Researcher: The target is the bacteriocin aureocin A53 from Paenibacillus: MIAKIIAYIIKYGSKAWDVIKVAIGSAWSSFKAAWDAGVWKATQWLVERSVYVEIIYEALKAVFGDN

The starting antibody Fv is: VH: QVQLVQSGAEVKKPGASVKVSCKASGYTFTEYLIHWVRQAPGQGLEWVGWIDPEEGITFYAQKFRGRVTMTRDTSISTAYMELSRLRSDDTAVYYCARLDVDKYGGGFDYWGRGTLVTVSS VL: QAVLTQPPSVSGAPGQRVTISCTGSSSNDGDSPPIHWYQQLPGTAPKLLIYGNNKRPSGVPDRFSGSKSGTSASLAITGLQAEDEADYYCQSGEGVGILTVFGGGTQLTVL

Where do they meet?

Modeller: On a mostly helical surface. Numbering each chain sequentially, acidic residues in heavy-chain CDR-H2 pair with target Lys4 and Lys61, while the light-chain loops cover target Ile6, Ile10, Val39 and Trp40. All structures and binding outcomes here are computational estimates, not measurements.

Researcher: What happens with light-chain S32D, P33D, V96T and L99A?

Modeller: The variant ranks far worse. Light-chain Pro33, Val96 and Leu99 originally rest against target Trp40, Thr43 and Ile10, respectively. Smaller or more polar replacements may weaken that packing, but there is no reliable structure to confirm it.

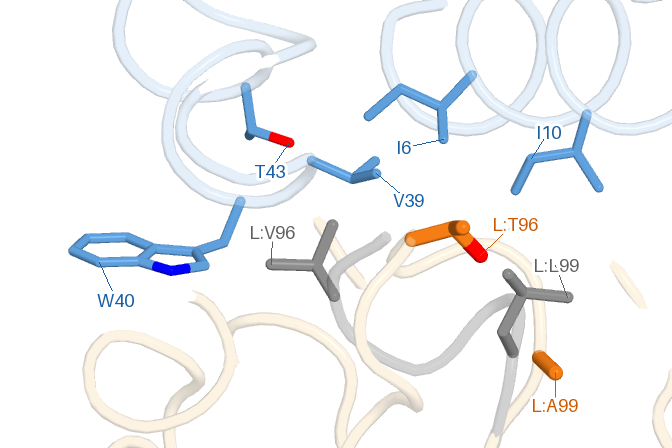
Light-chain V96T and L99A, overlaid on the earlier pose near target Ile10 and Thr43, with old side chains gray, new ones orange and target residues blue. Only one of the repeated predictions is pictured each time, with dashes for its possible hydrogen bonds; the text goes by what most predictions agree on, which may be fewer bonds.

Researcher: And heavy-chain E54D with light-chain D31P and P34L?

Modeller: Predicted binding is far weaker. Heavy-chain Glu54 bridges to target Lys4 and Lys61 and hydrogen-bonds to Tyr57, so the shorter aspartate may fall short. The variant cannot be placed reliably, however, and the light-chain edits could contribute.

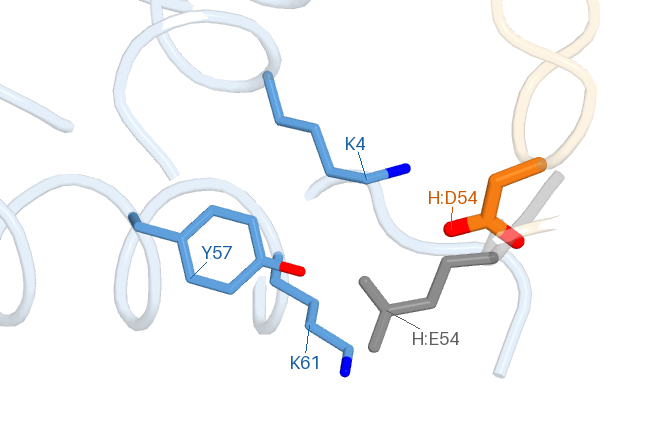
Heavy-chain E54D beside target Lys4, Tyr57 and Lys61.

Researcher: What about heavy-chain D52E with light-chain D31G, S32D and I98L?

Modeller: It ranks about the same, so the start remains the working design. Heavy-chain Glu52 keeps the salt bridge to target Lys4, and light-chain Leu98 still meets target Ala3 and Ile6. Light-chain Gly31 gives up a salt bridge to target Lys41, perhaps offset by a backbone hydrogen bond between light-chain Asp32 and target Trp40.

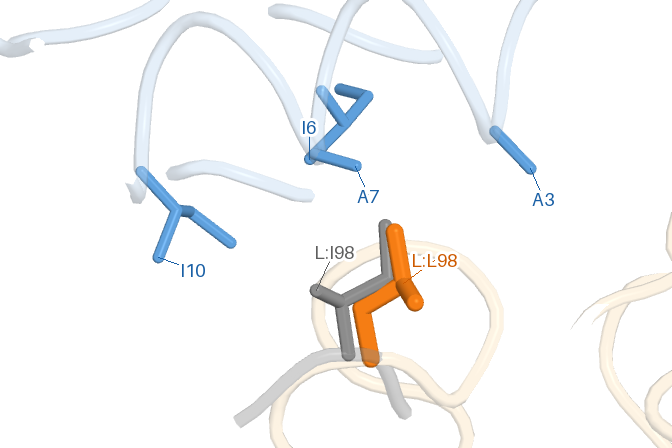
Light-chain I98L near target Ala3, Ile6, Ala7 and Ile10.

Researcher: How do heavy-chain D102E and G106L fare with light-chain G93E and V96N?

Modeller: The calculation favors them, and all four enter the working design. In CDR-H3, the longer Glu102 hydrogen-bonds to the backbone of target Met1 and Ile2 and packs against Ile2. Light-chain Glu93 now lies against target Trp40, which heavy-chain Leu106 grazes, while light-chain position 96 loses its packing with target Thr43. Added reach plausibly helps, though no single edit can take credit.

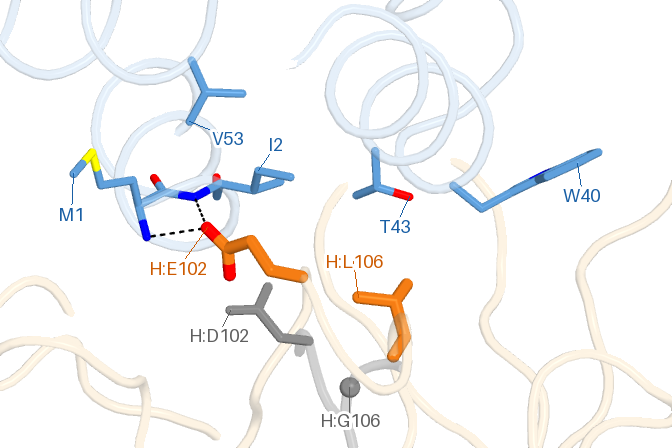
Heavy-chain D102E and G106L with target Met1, Ile2, Trp40 and Thr43.

Researcher: And light-chain G30R alone?

Modeller: It is predicted to bind more tightly and is kept. This CDR-L1 glycine has no lasting target contact, and arginine only brushes target Trp40, so the contacts don't explain the gain.

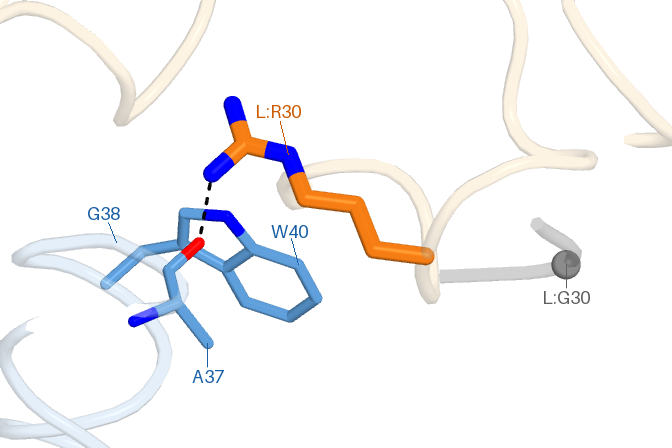
Light-chain G30R near target Ala37, Gly38 and Trp40, with the old binder overlaid on the new pose.

Researcher: What of heavy-chain L33F and V101I with light-chain L99A?

Modeller: That variant ranks worse. Heavy-chain Phe33 adds target Ala7 to the existing Ala3 contact, and heavy-chain Ile101 keeps valine's partners. Light-chain Ala99 loses faint contacts with target Ile6 and Val39. The ring may fit poorly, or alanine may leave a gap.

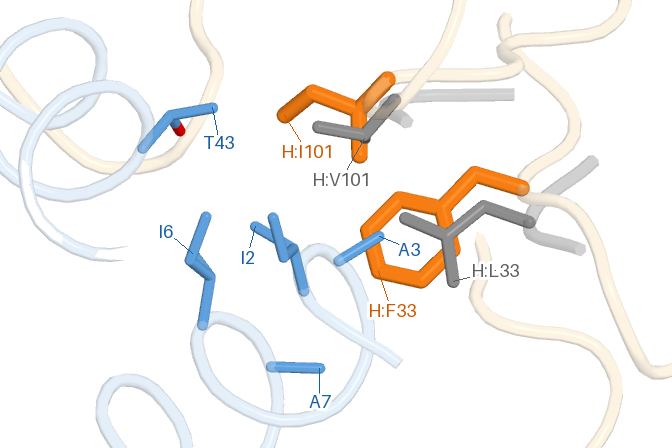
Heavy-chain V101I and L33F near target Ile2, Ala3, Ala7 and Thr43.

Researcher: And heavy-chain W50I, E54Y and V101W with light-chain P34Y?

Modeller: The calculation strongly disfavors them and yields no trustworthy pose. In the working design, heavy-chain Trp50 covers target Ala7, heavy-chain Val101 sits among target Ile2, Ala3 and Thr43, and light-chain Pro34 meets target Trp40. The new rings may crowd the latter two spots, and E54Y removes a charge facing two target lysines.

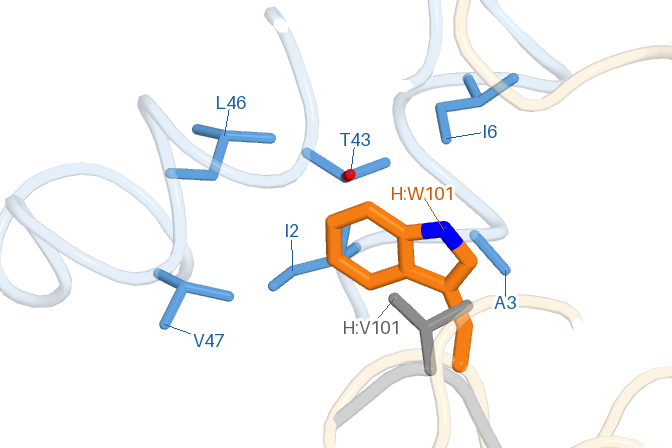
Heavy-chain V101W, overlaid on the earlier pose near target Ile2, Ala3, Ile6 and Thr43.

Researcher: How about heavy-chain D52E and V101I with light-chain G97T?

Modeller: This ranks better and becomes the working design. Heavy-chain Glu52 trades the salt bridge with target Lys4 for packing against Lys4 and Ala7, while heavy-chain Glu31 picks up that lysine. Heavy-chain Ile101 keeps the same neighbours, and light-chain Thr97 only skims target Ile10. Light-chain Asn96 gains packing and a backbone hydrogen bond at target Trp35, so the benefit may be partly indirect.

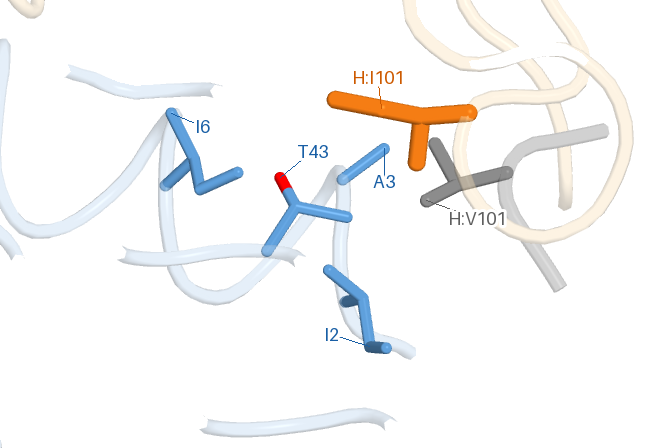
Heavy-chain V101I among target Ile2, Ala3, Ile6 and Thr43.

Researcher: What do heavy-chain E31K and light-chain S32T and G95T do?

Modeller: The variant is predicted to bind far more weakly. E31K replaces the salt bridge to target Lys4 with a potentially repelling charge. Light-chain Thr95 loses glycine's backbone hydrogen bond to target Val39, and light-chain Asn96 releases target Trp35. These losses probably outweigh a new bond from light-chain Glu93 to that valine's backbone.

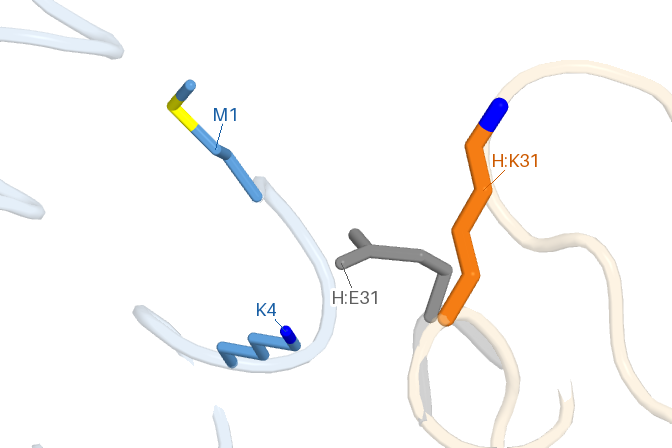
Heavy-chain E31K beside target Met1 and Lys4.

Researcher: And heavy-chain L99M with light-chain I98L?

Modeller: The pair is favored by the calculation and carried forward. Heavy-chain position 99 has no persistent target contact either way, and light-chain Leu98 meets target Ile6 and Val39 as isoleucine does. Heavy-chain Leu106 now settles against target Trp40, while light-chain Asn96 leaves target Gly38, suggesting subtle repacking.

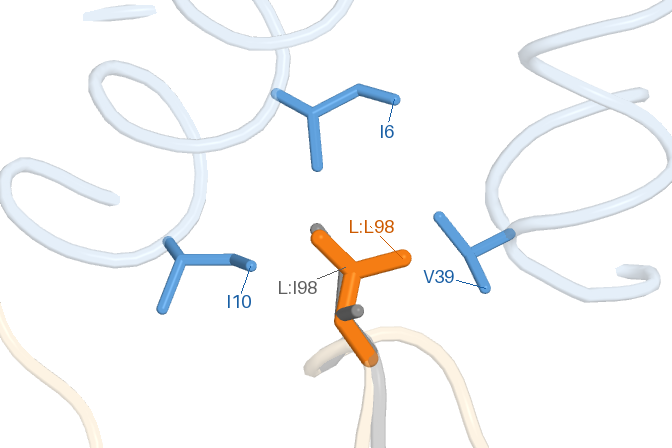
Light-chain I98L with target Ile6, Ile10 and Val39.

Researcher: What about heavy-chain Y32F?

Modeller: The ranking is essentially unchanged, and tyrosine stays. Neither ring engages the target from this CDR-H1 position, so the hydroxyl seems to matter little.

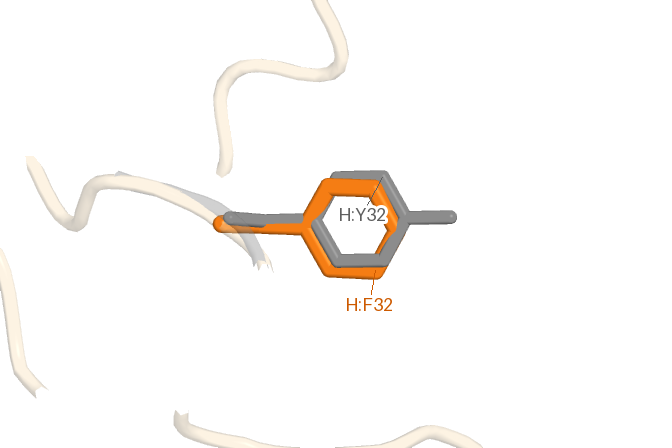
Heavy-chain Y32F, with no target residue close enough to draw.

Researcher: And light-chain P34W with T97F?

Modeller: They rank worse. Light-chain Trp34 keeps target Trp40 and adds Thr43, while light-chain Phe97 presses against target Ile10, which threonine only skims. The added contacts don't explain the decline, though bulky rings might strain the loops.

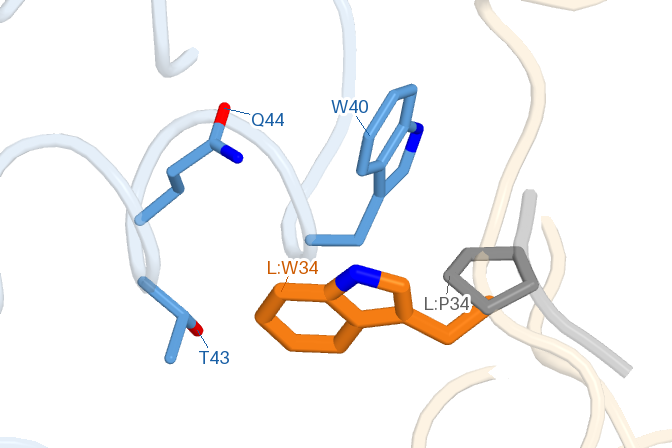
Light-chain P34W near target Trp40, Thr43 and Gln44.

Researcher: How does heavy-chain L106W fare?

Modeller: It is predicted to bind more weakly. Leucine lies against target Trp40, whereas tryptophan only grazes Val39 and Trp40, and light-chain Asn96 loses its packing with target Trp35. Although light-chain Glu93 gains a hydrogen bond, the larger ring seems a poorer fit.

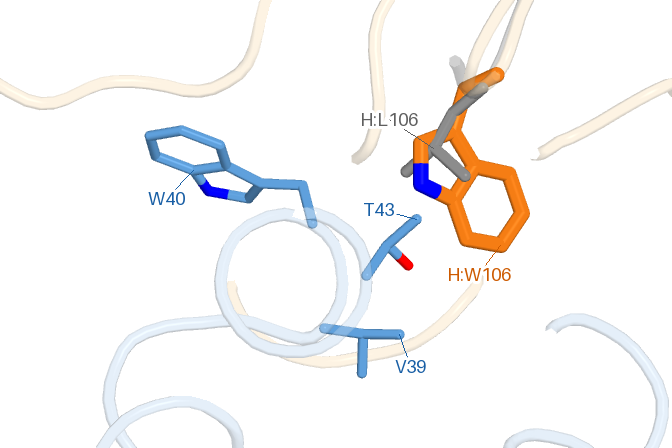
Heavy-chain L106W beside target Val39, Trp40 and Thr43.

Researcher: And light-chain E93K?

Modeller: The calculation disfavors it. Glutamate in this CDR-L3 position rests on target Trp40, but lysine merely brushes Val39. Lost packing, reversed charge or both may be responsible.

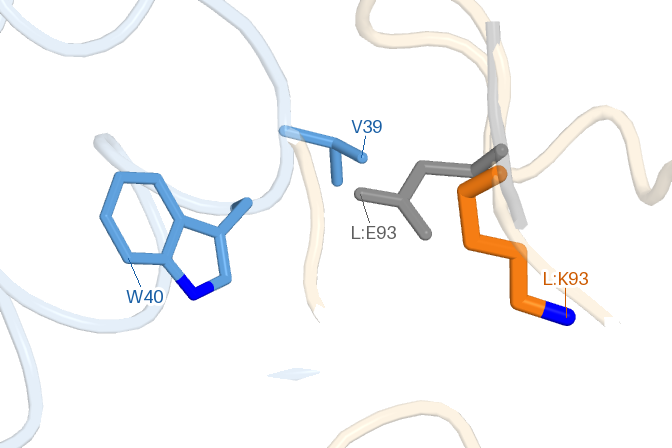
Light-chain E93K near target Val39 and Trp40.

Researcher: What about heavy-chain T30W with light-chain D31K, E93S and N96T?

Modeller: That ranks far worse. Light-chain Ser93 keeps only a faint contact with target Trp40, and light-chain Thr96 holds target Trp35 but loses Val39. Heavy-chain Trp30 and light-chain Lys31 remain peripheral. Reduced packing and extra positive charge near target Lys41 are both plausible causes.

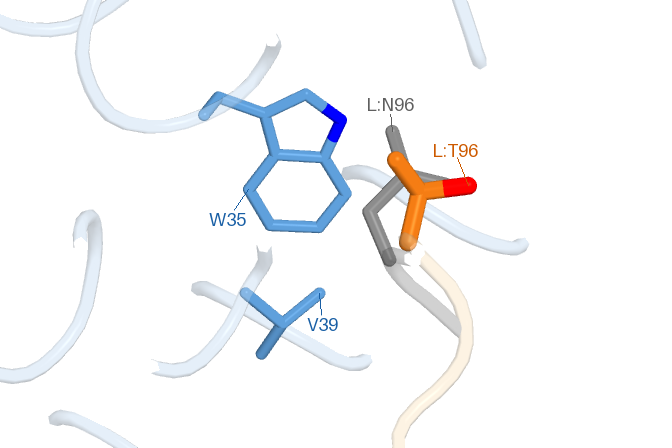
Light-chain N96T with target Trp35 and Val39.

Researcher: Which design comes out best overall?

Modeller: The one carrying heavy-chain D52E, L99M, V101I, D102E and G106L with light-chain G30R, G93E, V96N, G97T and I98L. It ranks far better than the start, with a confidently predicted interface: VH: QVQLVQSGAEVKKPGASVKVSCKASGYTFTEYLIHWVRQAPGQGLEWVGWIEPEEGITFYAQKFRGRVTMTRDTSISTAYMELSRLRSDDTAVYYCARMDIEKYGLGFDYWGRGTLVTVSS VL: QAVLTQPPSVSGAPGQRVTISCTGSSSNDRDSPPIHWYQQLPGTAPKLLIYGNNKRPSGVPDRFSGSKSGTSASLAITGLQAEDEADYYCQSEEGNTLLTVFGGGTQLTVL

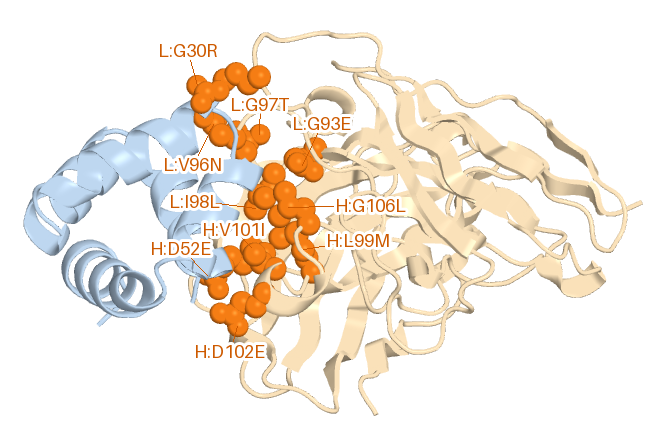
The final complex, with the target pale blue, the binder pale orange and side chains that differ from the start as orange spheres.

Researcher: So what does this target want from a binder?

Modeller: The predictions favor acidic side chains around target Lys4 and Lys61, with heavy-chain Glu31 and Glu54 forming salt bridges and Glu52 packing alongside. Heavy-chain Glu55 hydrogen-bonds to target Tyr8, and heavy-chain Glu102 reaches target Ile2.

They also favor hydrophobic cover from target Ile2 to Ile10, supplied by heavy-chain Leu33, Trp50, Ile57 and Ile101 and light-chain Leu98. Target Trp40 is surrounded by heavy-chain Leu106 and light-chain Pro33, Pro34 and Glu93, while light-chain Asn96 spans target Trp35 and Val39.

Single edits give the clearest predicted preferences: arginine over glycine at light-chain 30, glutamate over lysine at light-chain 93, and leucine over tryptophan at heavy-chain 106. Combined edits argue more tentatively against shortening or removing heavy-chain Glu54, reversing the charge of heavy-chain Glu31, replacing light-chain Gly95, trimming light-chain Leu99, or putting large rings where smaller residues already pack.